# A helical minibinder against a P-loop NTPase fold protein

The starting design was a 66-residue minibinder that laid two helices across a largely helical surface of its target, a P-loop NTPase fold protein from Gammaproteobacteria.

Target sequence: MESLPAIHTLEAIRLFLFLTNTAFIIAADEDMIRSSVADYFKGASQRHQIDYLDKLIQVPIRVPKAGVREIRSYLFMLYAIEHGLEGEKITMLREGLEKALQQSWKDEPISRQEALKMTGEADDSNLALAFARADRIAPILANSPIIHGNPRIVKRLLNVVKMRSQIAKRRAMPLDEAIITKLVIFERCVGVDGTADLYHLVDIEQGVPQILKQLDDNGGQIPTDAPKTWTDSPTTKSFISQWAQLEPRLGGIDLRAAIYLSRETMPIGAYVVGLSPSGREVLNALIELKNTSSPTAENLLKALPREEQIPVMEGLINQLRQVSDWDRKPRGFSGACLLARYSTDAASILIRYLQELQLGMKRPAWMTAALKDEQWNKDA

Starting design: GKSLEEVKEELIEYYLEAARKIYHIEILEDILDELFDAIEENENEEDIKEDIEKVIEKTKELIKNA

A model of the two together, with the target as the first chain:
């Protein structure tokens, strides 16, 4: 009855254990371990899963923050695994990186050329390009207050990069993996609202937002007219300044292909500009609402700031615009109706949408019945 | 059967459908974790294909319940 989560993470974590008496039992958060335990013990009660986790994690041990050298070496391992390096070659790379990290007190980090040599790959290989990328991104990942050098977060970030890169390749999009990587790092470290502001600038400036050129030209100094989501937090401001200086520089580059791919692979929440985390929680709850009689949903709506009522309704309508089968009540419809009861402004938006919908389809009987008693819908 | 590349392409299409219908980024990230675990942790192509096919079926269930 012994199960370990996320085996791929454990190989990289072994890299960090070799030099120290550090008890580095598991470099994974509780949710990832819980998910792995649930899969292993399908049918087991939640109490059994909790009991297993308690026994596995007898003493809370914080995952040590990995420094630049450790994150860099971790990235080399992850890229080598992605490249298909196996058996003796991957073992030799890990051992060489471990030896170099053991000697880090000498202030000489292993060069990427030396690490590449351990793999047996040519200097012009795709792995060599990946190692060069690792050199560039490791400092920002290690020093990010959002990522904190957390190996689990780094792995998930790279998984997104790999997925987007495969899609771009399959569609013959003119999109370099390095550009994808740089944007995925931005998305992770800036968050949804700050990312939405970048995407808006890309949209209105025909793919080439001037602010990125300004950042390149001014050494990462953020212009005074930058979005507030970039400047309201000193940590976000500092991150963007450092991020802008990463290669490749994005000024003058048409980012429309990258943004299209990002929107296609992100949850619907990426289209809802201006929502706070609590507003997104309300939106998600209303999307899942099955009927308008929910004290829980009503309590969430009572806590929703007035300024977020319209943006939440716009998110619900964006969900509804993607519905192809109106023969049954779609997800989000009940939530939109409930929000309309609490907000006259949101109701006006829903009414306009329902009028647009009638231009393209006959109103189904379930919808007529659902709307019959809604006071906000008297003239819809 | 299907080639490994065909199985990967099939999963990508279901992932994109999931992204359009599932509003929880953590679920989408879990799908990606399972995909790359399957690729990275198996020694031969047939085991990789088998594990990816399991992820496809799981993804279909998530879409169906969305």
């Amino acid at each position: 009855m012994e199960s370990l989560p996320a085996i791929h993470t454990l190989e990289a974590i072994r890299l960090f254990l070799f030099l120290t008496n550090t008890a580095f039992i598991i470099a994974a958060d509780e949710d990832m371990i819980r998910s792995s335990v649930a899969d292993y013990f399908k049918g087991a009660s939640q109490r059994h899963q909790i009991d297993y986790l308690d026994k596995l994690i007898q003493v809370p041990i914080r995952v040590p923050k990995a420094g630049v050298r450790e994150i860099r070496s971790y990235l080399f391992m992850l890229y080598a695994i992605e490249h298909g390096l196996e058996g003796e070659k991957i073992t030799m790379l890990r051992e060489g990186l471990e030896k170099a990290l053991q000697q880090s007190w000498k202030d000489e980090p292993i060069s990427r050329q030396e690490a590449l040599k351990m793999t047996g790959e040519a200097d012009d290989s795709n792995l060599a390009l990946a190692f060069a990328r690792a050199d560039r991104i490791a400092p920002i990942l290690a020093n990010s207050p959002i990522i904190h050098g957390n190996p689990r977060i780094v792995k998930r970030l790279l998984n997104v990069v790999k997925m987007r890169s495969q899609i771009a390749k399959r569609r013959a999009m003119p999109l370099d993996e390095a550009i994808i990587t740089k944007l995925v790092i931005f998305e992770r470290c800036v968050g949804v609202d700050g990312t939405a502001d970048l995407y808006h600038l890309v949209d209105i400036e025909q793919g080439v937002p001037q602010i990125l050129k300004q950042l390149d030209d001014n050494g990462g100094q953020i212009p005074t007219d930058a979005p507030k989501t970039w400047t309201d937090s000193p940590t976000t401001k500092s991150f963007i300044s450092q991020w802008a200086q990463l290669e490749p520089r994005l000024g003058g580059i048409d980012l429309r292909a990258a943004i299209y791919l990002s929107r296609e692979t992100m949850p619907i929440g990426a289209y809802v500009v201006g929502l706070s985390p609590s507003g997104r929680e309300v939106l998600n709850a209303l999307i899942e609402l099955k009927n308008t009689s929910s004290p829980t949903a009503e309590n969430l709506l009572k806590a929703l700031p007035r300024e977020e009522q319209i943006p939440v309704m716009e998110g619900l309508i964006n969900q509804l615009r993607q519905v192809s089968d109106w023969d049954r009540k779609p997800r989000g419809f009940s939530g939109a109706c409930l929000l309309a009861r609490y907000s006259t402004d949101a109701a006006s938006i829903l009414i306009r949408y329902l009028q647009e919908l009638q231009l393209g389809m006959k109103r189904p009987a379930w919808m007529t019945a659902a709307l019959k008693d809604e006071q906000w819908n008297k003239d819809a | 059967g299907k080639s490994l590349e065909e199985v990967k392409e099939e999963l990508i299409e279901y992932y994109l459908e999931a992204a359009r219908k599932i509003y929880h980024i953590e679920i989408l990230e879990d799908i990606l974790d399972e995909l790359f675990d399957a690729i990275e942790e198996n020694e031969n192509e047939e085991d990789i294909k088998e594990d990816i096919e399991k992820v496809i079926e799981k993804t279909k269930e998530l879409i169906k319940n969305a």

At the center, binder Ile12, Tyr15 and Leu32 gathered around target Met163. Helix 1 ran from target Arg170 toward Thr265 and the loop beyond it, while helix 2 presented acidic side chains to target Lys155, Arg156, Lys162 and Arg188.

All structures and effects on binding were computed, not measured, with each outcome reflecting a prediction model's assessment of the interface. Every step altered the best design so far, called the reference, and was compared with it.

## The lysine pair

In step 1, E40L was strongly disfavored by the calculation, and the starting design remained the reference. Binder Glu40, on helix 2, had formed salt bridges with target Lys155 and Lys162 while resting against Ile81. The variant could not be placed reliably on the target. Leucine offers nonpolar surface but no charge, so losing the partner for the lysines was the likely cause.

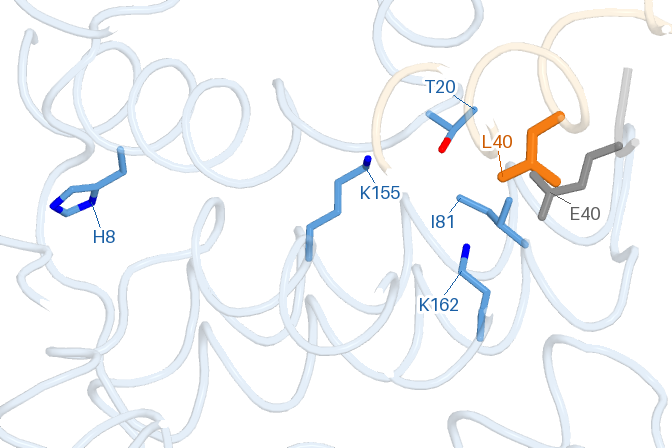
E40L, with the old side chain in gray, the new one in orange, and target residues including Ile81, Lys155 and Lys162 in blue. Dashes in these pictures mark polar contacts in a single prediction; the discussion ignores those that don't recur across predictions.

## Helix 1 and the central methionine

Step 2, A19N, ranked lower and was set aside. Binder Ala19 had sat against target Thr265. Asparagine kept that contact and added a hydrogen bond to the backbone of target Glu264, but the binder shifted, separating its Tyr15 from Thr265 and its Glu40 from target Lys155. Accommodating the larger side chain may have cost more than the hydrogen bond returned.

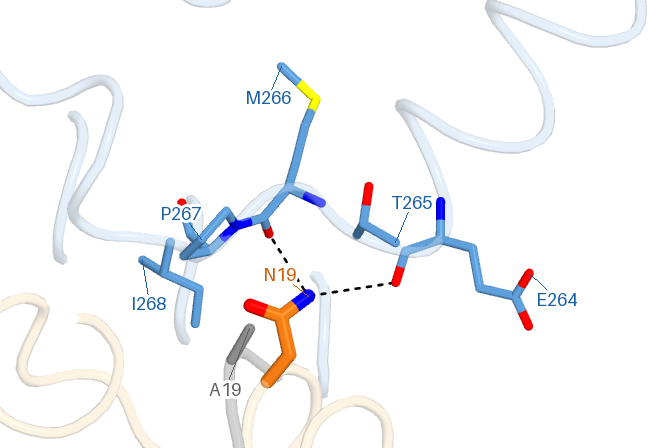
A19N beside the target segment from Glu264 to Ile268.

E9S, in step 3, left predicted binding about the same and was not retained. Binder Glu9 had lain against target Arg170, which the shorter serine only grazed. In the adjusted pose, binder Glu5 formed a salt bridge with that arginine and Ile12 moved against it, suggesting that neighbors could compensate.

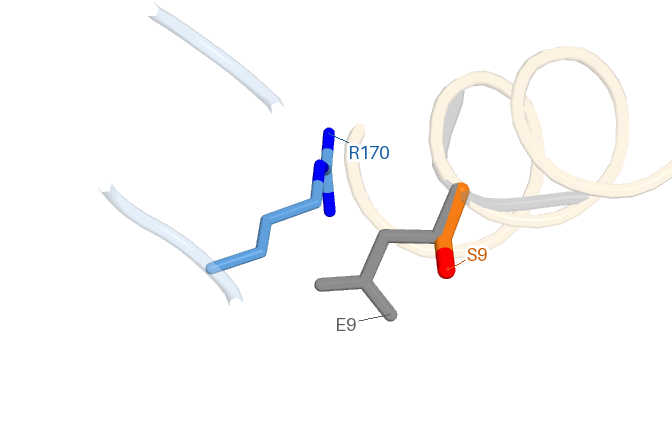
E9S near target Arg170, with the old binder superimposed on the new pose.

Step 4 combined E13D with L35Y and was predicted to boost binding greatly, making this variant the reference. On helix 1, binder Asp13 preserved the glutamate's salt bridge to target Arg170. On helix 2, Leu35 had scarcely reached target Met163, whereas Tyr35 packed against it and hydrogen-bonded to target Gln166. The pose shifted, bringing binder Glu41 against target Pro5 and Ala6 and drawing binder Ile25 off target Pro267.

An aromatic ring tipped with a hydroxyl suits a methionine lying beside a polar amide. Tyrosine was therefore a plausible contributor, although neither change was tested alone.

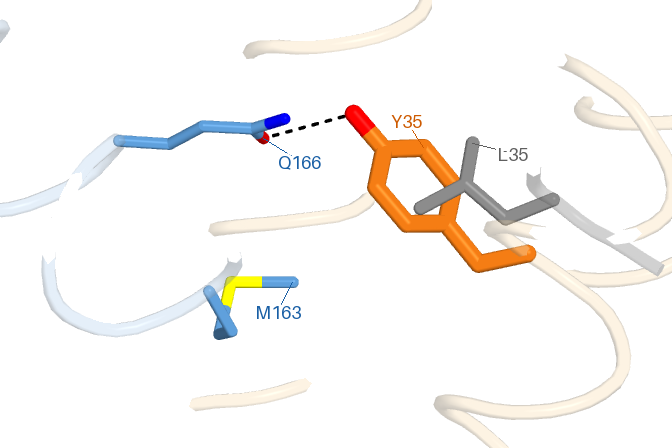
L35Y with target Met163 and Gln166.

## Around the target's proline loop

With L28I in step 5, the ranking hardly moved and the reference stood. Binder Leu28, early in helix 2, had contacted target Met266, and isoleucine settled against Pro267 instead, as did binder Ile25. At the helix's other end, binder Glu43 gained contact with target Ser3 while Glu41 left target Pro5 and Ala6. Either aliphatic side chain seemed acceptable beside this nonpolar loop.

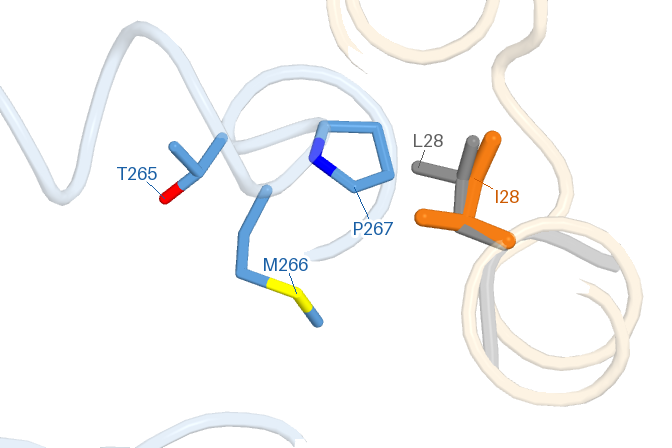
L28I with target Thr265, Met266 and Pro267, the old binder overlaid on the new pose.

Step 6, L28S, was predicted to destabilize the complex severely and was dropped. No dependable pose emerged to show what replaced the leucine's contact with target Met266. Together with the tolerance of isoleucine, this suggested a need for hydrophobic bulk, whether to meet the target or to support the binder's own fold.

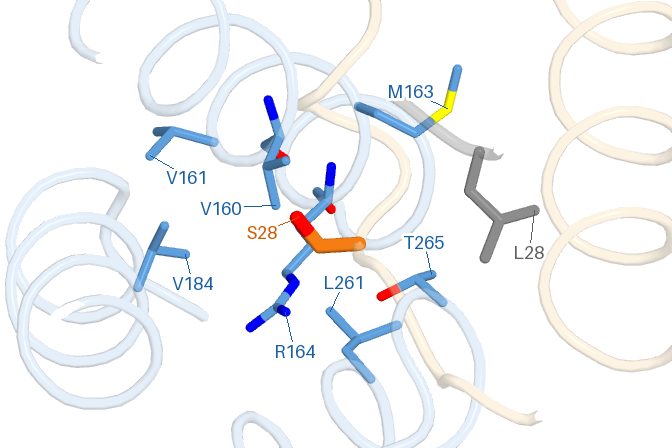
L28S placed on the earlier design's pose, with target residues including Val160, Met163, Leu261 and Thr265.

In step 7, H24D was favored by the calculation and joined Asp13 and Tyr35 in the reference. Neither histidine nor aspartate at this binder loop position made lasting contact with the target. As the pose shifted, binder Glu43 met target Pro5, binder Glu40 lost a backbone hydrogen bond with target His8, and binder Arg20 approached the similarly charged target Arg331. These contacts did not explain the gain. Aspartate often caps the start of a helix and might have steadied helix 2.

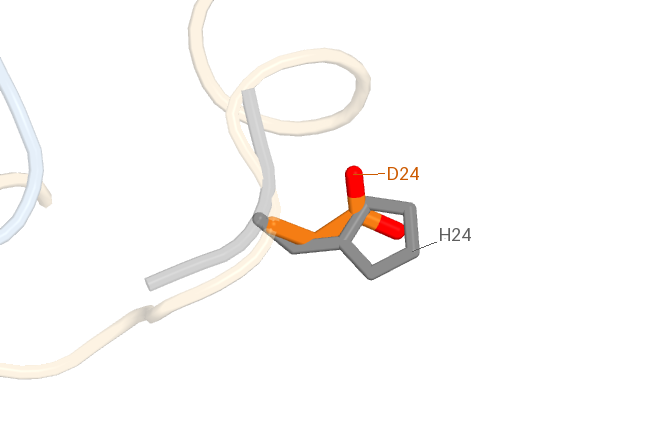
H24D with the old binder laid onto the new pose and no target residue near enough to draw.

Step 8 paired E9D with Y23R, ranked level with the reference and was not adopted. Binder Glu9 by now formed a salt bridge with target Arg170, which Asp9 maintained while adding a backbone hydrogen bond. Binder Tyr23, in the loop, had only brushed target Pro267, Arg280, Glu281 and Asn284. Its replacement came near target Arg331, but any repulsion was apparently small or offset.

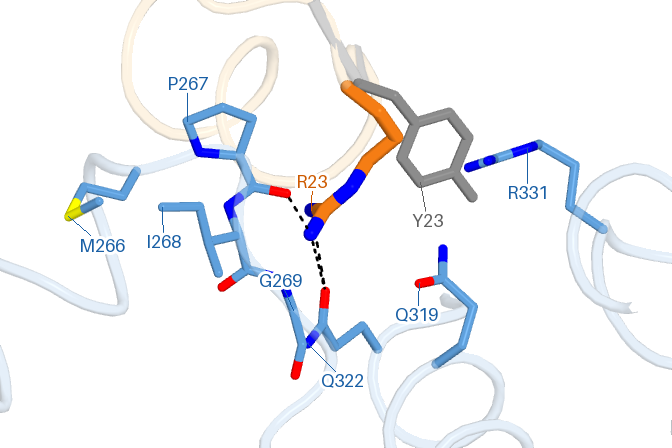
Y23R with target residues including Pro267, Ile268 and Arg331, the old binder superimposed on the new pose.

## The acidic face and its flanks

The variant in step 9, carrying D30W and E40T, was expected to be a weaker binder and went no further. Binder Asp30 had formed a salt bridge with target Arg156, whereas tryptophan made only glancing contact with it and with target Leu53 and Ile57. Binder Thr40 leaned on target Ile81 but gave up the bridges to Lys155 and Lys162. Removing acids opposite a basic surface probably explained the decline, though each change's share was unresolved.

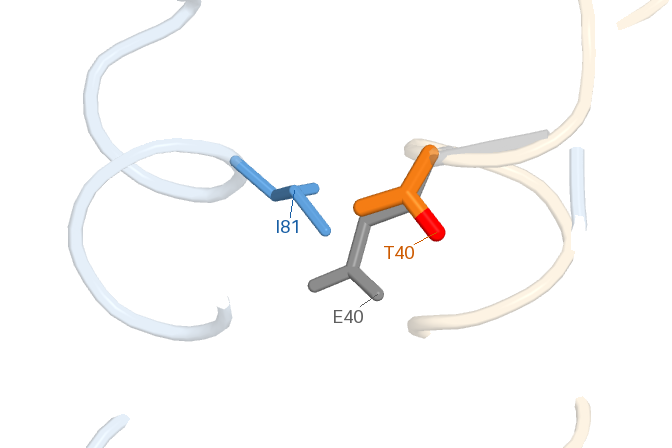
E40T beside target Ile81, with the old binder overlaid on the new pose.

The calculation was essentially indifferent to Y15F and Y23F in step 10, so both tyrosines stayed. Binder Phe15 covered target Met163 and Thr265 as Tyr15 had, suggesting that the ring mattered more than the hydroxyl. Binder Phe23 replaced the tyrosine's faint contacts with packing against target Pro267 and Ala270, without a net benefit for the pair.

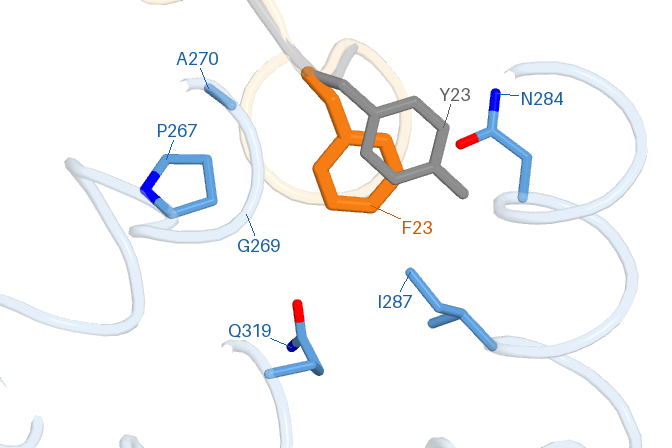
Y23F with target residues including Pro267, Ala270 and Asn284, the old binder laid onto the new pose.

Step 11, E26V with N42Y, was predicted to diminish binding, and the reference was kept. Binder Glu26 had formed a salt bridge with target Arg156, which valine merely skimmed. In the loop after helix 2, binder Asn42 had lightly touched target Pro5, and tyrosine found no consistent partner. Binder Ile25 also lost target Met266, and binder Glu43 lost Pro5. The missing charge was a reasonable suspect, but the tyrosine could not be excluded.

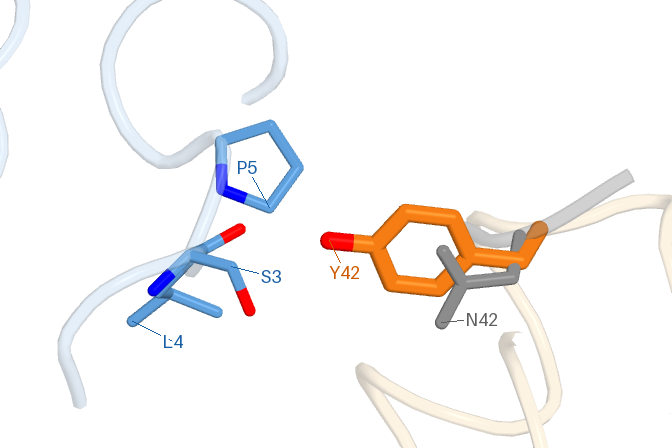
N42Y near target Ser3, Leu4 and Pro5, with the old binder superimposed on the new pose.

## The packed center and its rim

In step 12, L16Y with F36Y ranked far lower and was discarded. Binder Leu16 had nestled against target Ile167 and Glu264. Tyrosine extended this packing to target Arg171 and Thr265 and hydrogen-bonded to Arg171 and Glu264. Binder Tyr36 retained the phenylalanine's contacts with target Asn159, Lys162, Met163 and Gln166, adding hydrogen bonds to Gln166 and the Met163 backbone.

Meanwhile, binder Tyr35 lost its own bond to Gln166. Competition for that glutamine or the cost of burying hydroxyls may have contributed, but the contacts alone did not account for so large a decline.

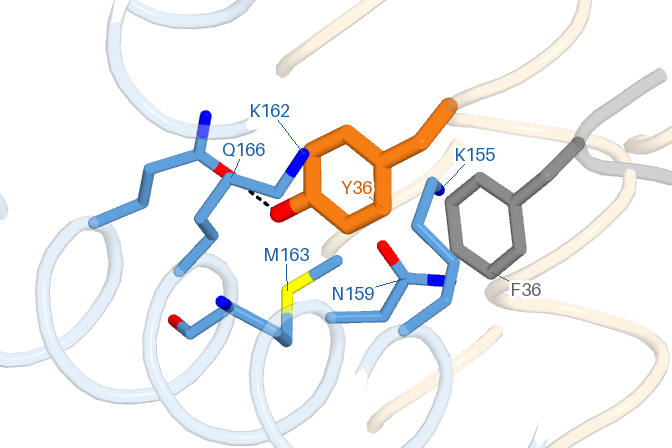
F36Y among target Lys155, Asn159, Lys162, Met163 and Gln166.

A19S, in step 13, had no appreciable predicted effect and was not carried forward. Like alanine, binder Ser19 fitted against target Thr265, and its main chain also hydrogen-bonded to that of target Ile268. Compared with the earlier asparagine, this pointed to a site best suited to small residues.

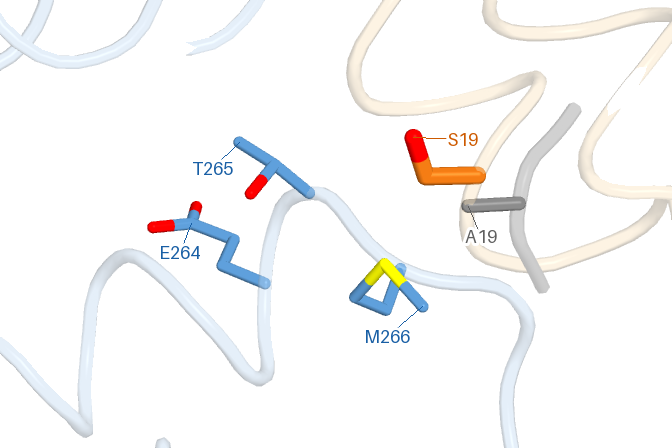
A19S beside target Glu264, Thr265 and Met266.

Step 14 joined E9K to A19S and ranked about even, leaving the reference in place. Binder Ser19 again kept the alanine's contact with target Thr265. Binder Lys9 hardly met target Arg170, and the salt bridges from positions 9 and 13 disappeared. Binder Glu5 and Ile12 engaged the arginine instead, as they had with E9S, which may explain why even a charge reversal was tolerated.

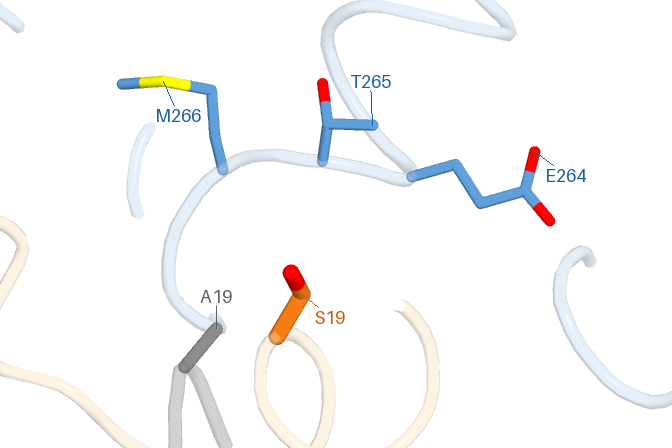
A19S in step 14, with target Glu264, Thr265 and Met266.

## The interface as a whole

The best design overall was the reference from step 7, carrying E13D, H24D and L35Y. It ranked far higher than the start, and its interface was predicted with confidence.

Final design: GKSLEEVKEELIDYYLEAARKIYDIEILEDILDEYFDAIEENENEEDIKEDIEKVIEKTKELIKNA

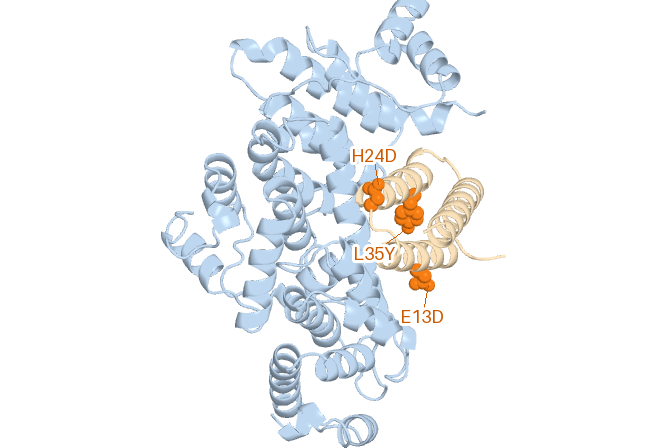
The final complex, with the target in pale blue, the binder in pale orange, and the side chains changed by E13D, H24D and L35Y as orange spheres.

The predictions favored a hydrophobic center, with binder Ile12, Tyr15, Leu16, Leu32, Tyr35 and Phe36 covering target Met163 and Ile167. Tyr35, which also reached target Gln166, was favored in combination with Asp13. Binder position 28 did best with leucine or isoleucine, position 19 with alanine or serine, and loop position 24 with aspartate rather than histidine. Positions 9 and 23 appeared permissive.

The predictions also favored an acidic helix 2, with Glu40 facing target Lys155 and Lys162, and Glu26 and Asp30 joining the untested Glu29 and Asp33 around target Arg156. They weighed against variants that removed acids from this face, put serine at 28 or asparagine at 19, or placed tyrosines at both 16 and 36, even where new hydrogen bonds formed.